# A nanobody against a Streptomyces Ig domain protein

The target is a bacterial Ig domain-containing protein from Streptomyces, possibly just one domain of it.

Target sequence: MAAGAVSVALLSAGSAGAFAASPTLSPKPTMTHSATSKPASITVKAHPTTVKAGEKVRFTGHTMGIRTGASVVLQQEKNGAWHNLHVRAAVKKANAFSLTDRPTAKGTQHFRVSHGSTHSPTVNVTVQ

Starting nanobody: QVQLVESGGGSVQAGGSLRLSCAASGYIYSIKAMAWFRQAPGKGDERVAVINTRGGSTNYADSVKGRFTISQDNAKNTVYLQMNSLKPEDTALYYCASGDDPDDLFTYQNWGQGTQVTVSS

Folding the sequences together gives this model.
């Protein structure tokens, strides 16, 4: 019966393949590399979300794929375009950041936080 | 209304040293922290060093600890970055920034245009 022959021939497969080589380790710490290659992202919240003109708003959040010490910039949308405000912050350990602004234009104002081409979702602040 | 002007950049061989300067002018009373950032081509920037201007306390990125030193000369309203044991990966545009809150050494409102540092192997 083919049984015998077949089995033996497969030696090649099993053993060879496995060559533990793999363990290499782990999926490796190298595969951890893969995880670290995820696209960059930024989250943001505003505190408070409603203020009187000139009152302080704090923008806090976290980054992914952006290193500690990198700068993030607060942007505001005006006339359909995003503009850098002059304030920037260094990303802290644990990928956290904090920025402040004192918006004066009344109405719902649209903000985001950016690093290079990576942008947070829009966060709105109502200025009374 | 703070202006920051960097100088001292240039080209050096690996293992060499450079000292960068950041001169501040304008409303300098607002300056409570000074930092150096760098941006390599095609990469995001990073803060490499910060100094609290009142007490002189400092902090460094892990990638430069032991090689770079930030210092200040308050009489000249200038901060320095002494860069020793330079490596090709230190090649970047280096720029300074100032912050106005002594309790927040991470937020900066004024930025210089930068000075190029190139380290060749």
């Amino acid at each position: 019966m083919a049984a015998g022959a077949v089995s033996v021939a497969l030696l090649s497969a099993g053993s060879a393949g496995a060559f533990a080589a793999s363990p290499t380790l782990s999926p490796k710490p190298t595969m951890t590399h893969s995880a670290t290659s995820k696209p960059a992202s930024i989250t943001v919240k505003a505190h408070p979300t409603t203020v009187k003109a000139g009152e302080k708003v704090r923008f806090t959040g976290h980054t992914m794929g952006i290193r500690t010490g990198a700068s993030v910039v607060l942007q505001q949308e005006k006339n359909g375009a995003w503009h850098n405000l002059h304030v920037r912050a260094a990303v802290k350990k644990a990928n956290a950041f904090s920025l402040t602004d004192r918006p004066t234009a009344k109405g719902t104002q649209h903000f985001r936080v950016s690093h290079g081409s990576t942008h947070s979702p829009t966060v709105n602040v109502t200025v009374q | 209304q703070v202006q920051l002007v960097e100088s001292g950049g240039g080209s050096v061989q690996a293992g060499g040293s450079l000292r960068l300067s950041c001169a501040a002018s304008g409303y300098i009373y607002s300056i409570k922290a000074m930092a150096w950032f760098r941006q390599a081509p095609g990469k995001g920037d990073e803060r490499v060093a910060v100094i609290n201007t009142r007490g002189g306390s400092t902090n460094y990125a892990d990638s430069v600890k032991g090689r770079f030193t930030i210092s200040q000369d308050n009489a000249k309203n200038t901060v320095y970055l002494q860069m020793n044991s330079l490596k090709p990966e230190d090649t970047a545009l280096y720029y300074c920034a100032s912050g106005d809150d002594p309790d927040d050494l991470f937020t900066y409102q004024n930025w210089g245009q930068g000075t190029q540092v190139t380290v060749s192997s």

Numbering runs sequentially along each chain rather than by an antibody scheme. The site is mostly strand, including the target's Arg58, Gly69 to Ser71, Val87 to Lys92 and Ser98 to Thr100, with Arg67 and His86 in loops. The nanobody meets it through its framework and its third binding loop, CDR3. Nothing here is tested in a laboratory: all structures and effects on binding are computed.

## CDR3 along the target's strands

Is predicted binding preserved when the binder's phenylalanine 106 goes to aspartate and tyrosine 108 to lysine?

Prediction: No, it is greatly reduced. Phe106 packs against the target's Ala90 and Lys92, and the backbones of binder positions 106 and 108 hydrogen-bond to those of target Ala90 and Arg88. With both rings replaced by charges, no reliable pose emerges. Either edit could be responsible.

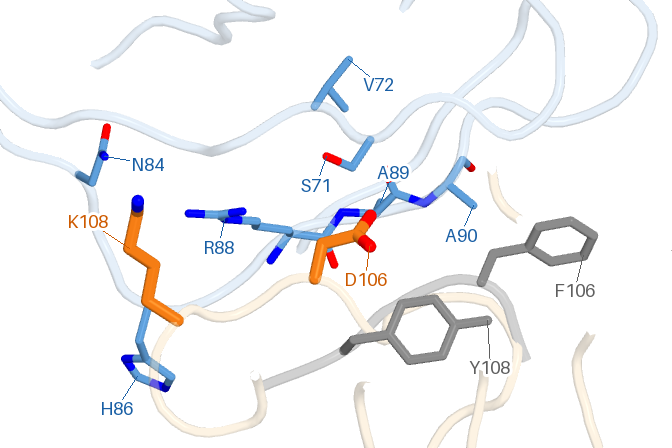
Phenylalanine 106 to aspartate and tyrosine 108 to lysine, laid onto the earlier pose near target Arg88 and Ala90, with old side chains gray, new ones orange and target residues blue. Only one of the repeated predictions is pictured each time, with dashes for its possible hydrogen bonds; the text goes by what most predictions agree on, which may be fewer bonds.

Can a variant with phenylalanine 106 to valine and threonine 107 to isoleucine out-bind the working design?

Prediction: No, it falls far short. Valine shrinks the side chain facing target Ala90, while isoleucine removes the hydroxyl from Thr107, which hydrogen-bonds to the target's Ser98 backbone. The variant has no dependable placement, so the two effects cannot be separated.

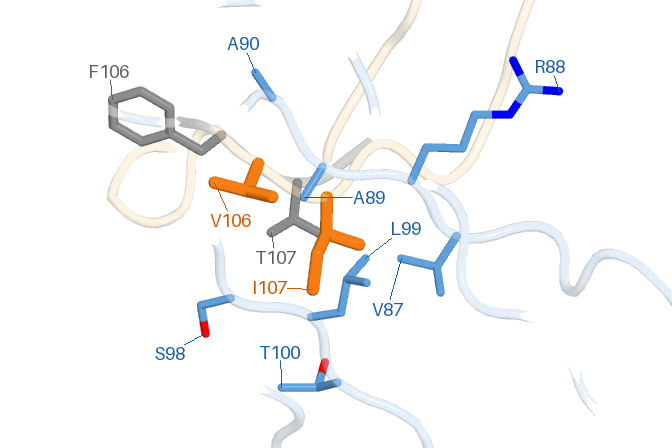
Phenylalanine 106 to valine and threonine 107 to isoleucine, laid onto the earlier pose near target Ala90 and Ser98.

What is the verdict on phenylalanine 106 to alanine?

Prediction: Strongly detrimental. Alanine could keep the backbone bond to target Ala90, but it gives up the ring's packing, and the pose becomes uncertain. In this sequence, the loop may depend on that packing.

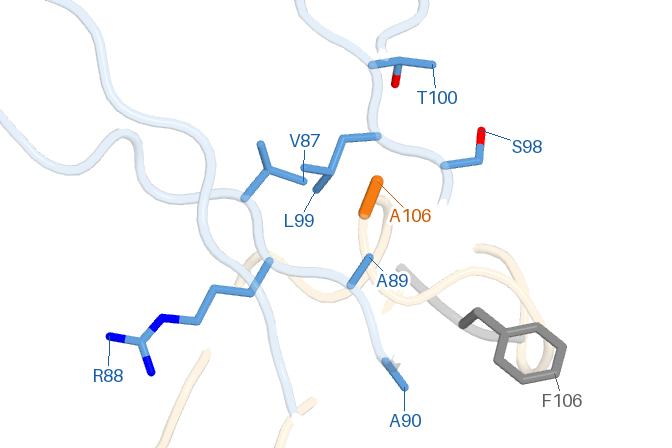
Phenylalanine 106 to alanine, laid onto the earlier pose near target Ala89 and Ala90.

Should aspartate 103 to glutamate with threonine 107 to isoleucine be a priority to make?

Prediction: Yes, expected binding rises. Binder Asp103 has no steady contact, whereas the longer Glu103 just brushes target Arg58. Ile107 trades threonine's hydrogen bond for packing against target Ser98 and Leu99, a natural job for a nonpolar side chain.

The framework gains too: binder Asp45 forms a salt bridge with target Arg88, Tyr95 hydrogen-bonds to that arginine, and Trp111 packs against target His86. Neither edit can take sole credit, and both enter the working design.

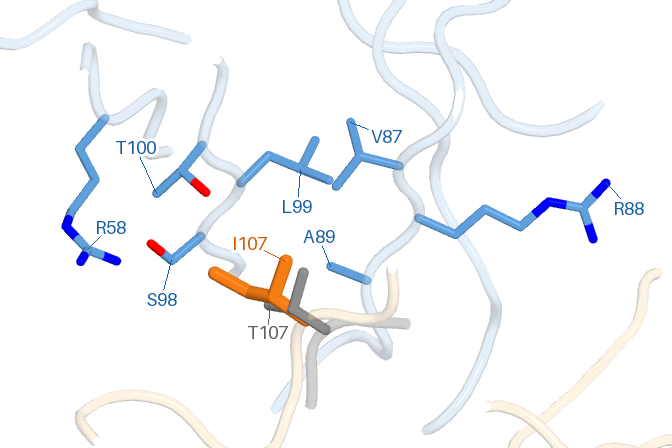
Threonine 107 to isoleucine, beside target Ser98 and Leu99.

What does isoleucine 107 to serine do to the interaction?

Prediction: It loosens it sharply. Small, polar serine offers little to replace isoleucine's packing on target Ser98 and Leu99, a plausible reason why the model finds no convincing pose.

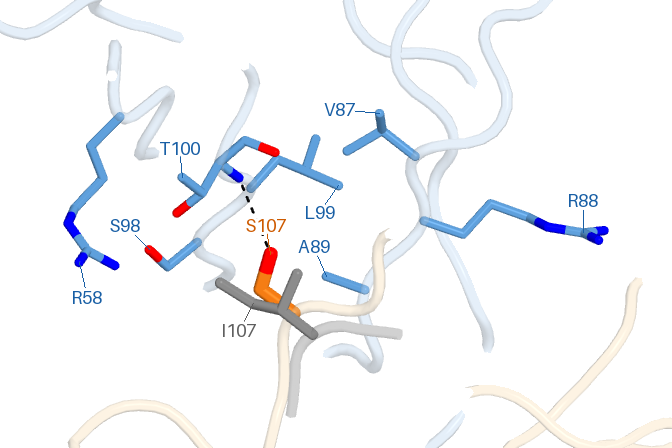
Isoleucine 107 to serine, beside target Ser98 and Leu99.

## CDR3 and the target's basic side chains

Does predicted binding survive aspartate 101 to tryptophan with phenylalanine 106 to tryptophan?

Prediction: No, it drops steeply. In the working design, binder Asp101 forms a salt bridge with target Arg58. Tryptophan cannot supply that charge, and a larger ring at 106 may crowd target Ala90 and Lys92. The pose is too uncertain to show which matters more.

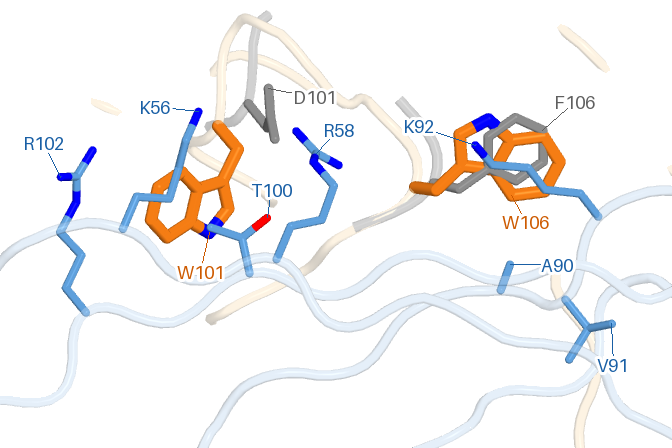
Aspartate 101 to tryptophan and phenylalanine 106 to tryptophan, near target Arg58, Ala90 and Lys92.

Can isoleucine 107 to tyrosine with tyrosine 108 to aspartate beat the working design?

Prediction: No, it trails far behind. Tyrosine may be too bulky for isoleucine's place on target Leu99. Aspartate looks like a partner for target Arg88, but Tyr108 bonds to that residue through the backbone, so nearness promises no salt bridge. No trustworthy pose results.

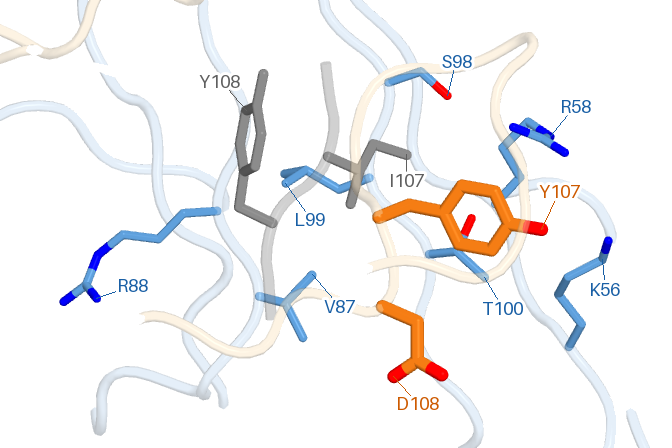
Isoleucine 107 to tyrosine and tyrosine 108 to aspartate, near target Arg88 and Leu99.

How do aspartate 104 to phenylalanine and phenylalanine 106 to isoleucine fare together?

Prediction: Very poorly. Binder Asp104 makes a salt bridge with target Lys92, and Phe106 packs against the same lysine. The edits remove the charge and reshape the packing at once, leaving the nanobody without a clear position.

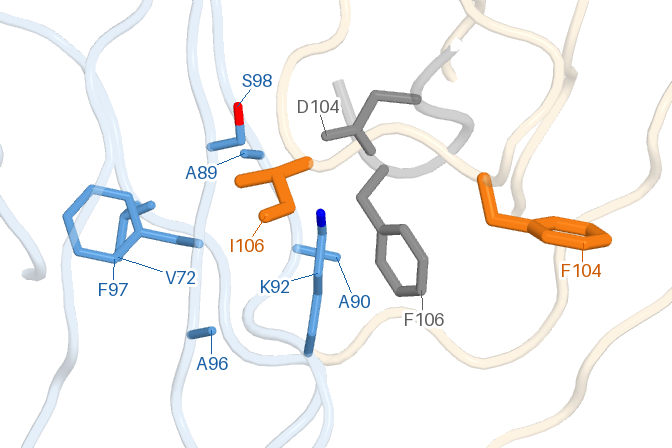
Aspartate 104 to phenylalanine and phenylalanine 106 to isoleucine, laid onto the earlier pose near target Ala90 and Lys92.

Does aspartate 101 to asparagine deserve priority?

Prediction: No, expected binding falls heavily. Asparagine has nearly aspartate's shape but no charge, and the variant has no secure pose. This suggests that target Arg58 needs a charged partner here, not merely a polar one.

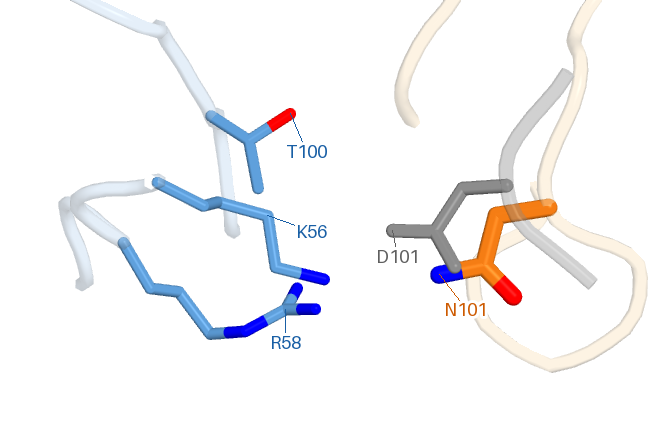
Aspartate 101 to asparagine, laid onto the earlier pose near target Lys56 and Arg58.

What happens to the interaction with aspartate 101 to glutamine and tyrosine 108 to asparagine?

Prediction: It weakens greatly. Glutamine also cannot form the salt bridge to target Arg58, while asparagine removes the ring beside the backbone bond to target Arg88. Placement is again unreliable, and the lost charge might be enough to explain it.

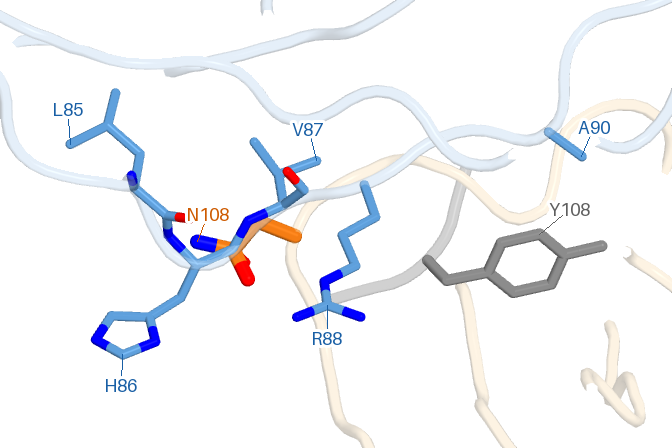
Tyrosine 108 to asparagine, laid onto the earlier pose near target His86 and Arg88.

Is predicted binding preserved with aspartate 104 to phenylalanine alone?

Prediction: No, it is much reduced. Even with Phe106 intact, replacing the acid that pairs with target Lys92 leaves no credible pose. A ring apparently cannot stand in for that salt bridge.

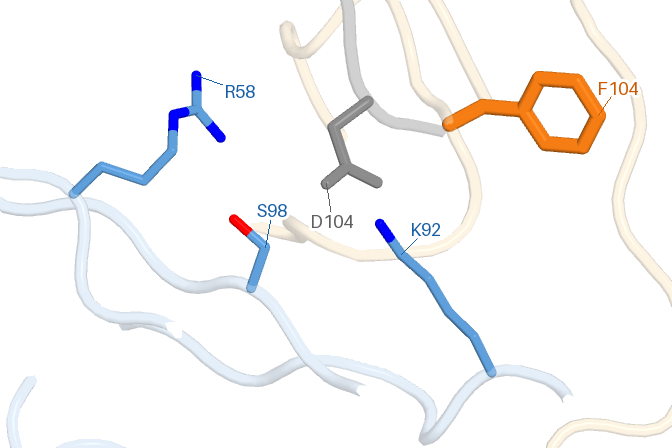
Aspartate 104 to phenylalanine, laid onto the earlier pose near target Lys92.

Can aspartate 104 to serine with tyrosine 108 to phenylalanine outdo the working design?

Prediction: No, it falls well short. Serine avoids bulk but still forfeits the salt bridge to target Lys92. Phenylalanine drops only a hydroxyl and could keep the backbone bond to target Arg88. The lost charge is the likelier cause, though no pose is firm enough to confirm it.

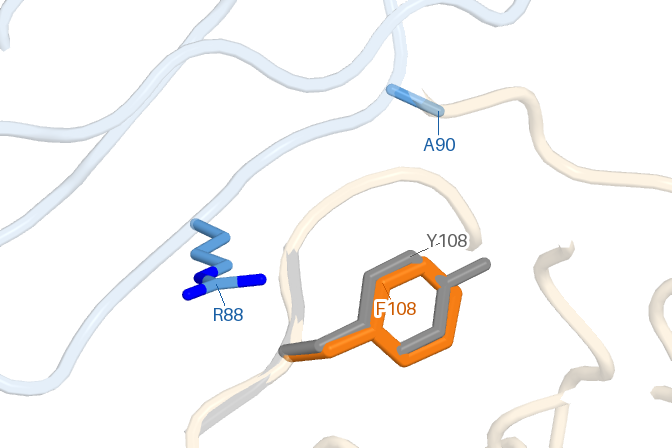
Tyrosine 108 to phenylalanine, laid onto the earlier pose near target Arg88 and Ala90.

## CDR3 beside the target's Leu99, Ala90 and Arg88

What is the verdict on isoleucine 107 to valine?

Prediction: Strongly detrimental. One carbon shorter, valine only grazes the target's Val87 to Ala89 and Ser98 to Thr100, where isoleucine packs on Ser98 and Leu99. Binder Asp45 also loses its salt bridge with target Arg88. Being nonpolar seems insufficient without the right reach.

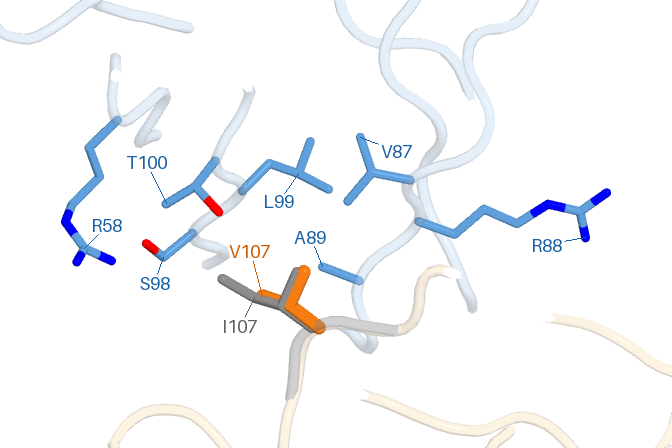
Isoleucine 107 to valine, among target Val87, Ser98 and Leu99.

Should phenylalanine 106 to alanine be a priority, now that Glu103 and Ile107 are present?

Prediction: Yes, expected binding rises greatly. Ala106 gives up the packing on target Ala90 and Lys92 but keeps the backbone bond to Ala90, and binder Glu103 now forms a salt bridge with target Arg58. The edit joins the working design.

The same edit is very costly in the starting sequence. Perhaps, with Ile107 anchoring the loop, losing the ring lets Glu103 settle against Arg58.

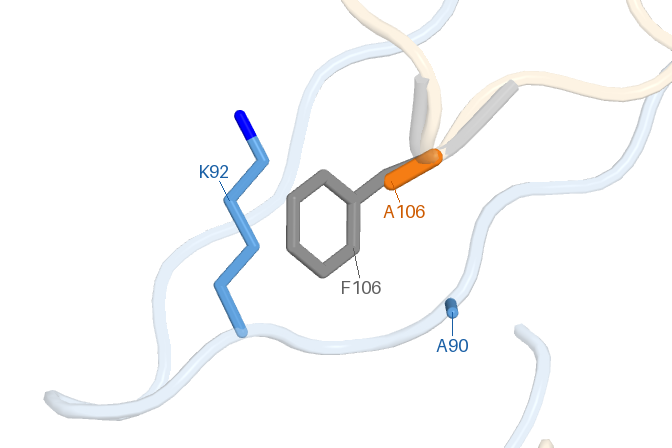
Phenylalanine 106 to alanine, beside target Ala90 and Lys92.

What do glutamate 103 to aspartate and tyrosine 108 to phenylalanine do to the interaction?

Prediction: They loosen it drastically, leaving no settled pose. Aspartate keeps the charge but may be too short for Glu103's salt bridge to target Arg58. Tyr108's backbone bond to target Arg88 does not explain a need for its hydroxyl, but that edit cannot be cleared either.

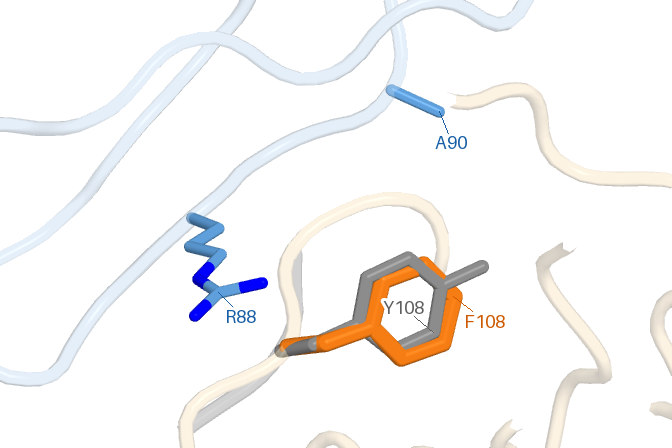
Tyrosine 108 to phenylalanine, laid onto the earlier pose near target Arg88 and Ala90.

## The whole interface

The best design carries aspartate 103 to glutamate, phenylalanine 106 to alanine and threonine 107 to isoleucine. Its modelled interface is confident, and it is predicted to bind far better than the start.

Final nanobody: QVQLVESGGGSVQAGGSLRLSCAASGYIYSIKAMAWFRQAPGKGDERVAVINTRGGSTNYADSVKGRFTISQDNAKNTVYLQMNSLKPEDTALYYCASGDDPEDLAIYQNWGQGTQVTVSS

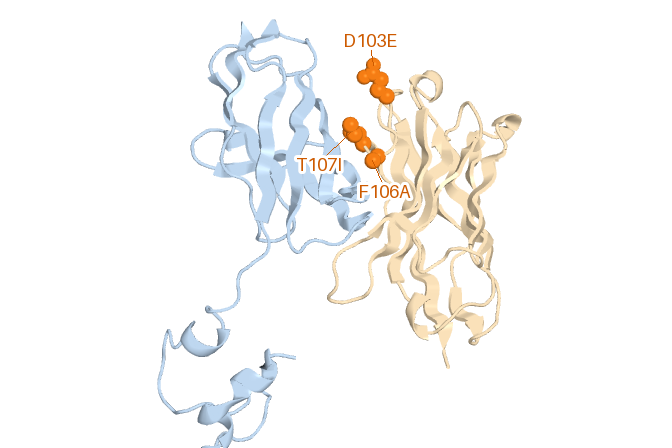
The final complex, with the target pale blue, the binder pale orange and the changed side chains as orange spheres.

The predictions favor acidic CDR3 side chains facing the target's basic ones: Asp101 and Glu103 for Arg58, and Asp104 for Lys92. They favor isoleucine at 107 against target Ser98 and Leu99, and alanine at 106 when Glu103 and Ile107 accompany it. Binder positions 106 and 108 pair by backbone with target Ala90 and Arg88. Tyrosine is the cautious choice at 108, though it is never changed alone.

The unedited framework completes the interface. Binder Gly44 to Arg47 engage target Arg67, Gly69, Ser71 and Ala90, while binder Tyr95 hydrogen-bonds to Arg88 and Trp111 packs on His86 and Arg88.

The predictions argue against neutralizing Asp101 or Asp104, shortening Ile107, or assuming that an edit behaves the same way once its neighbors change.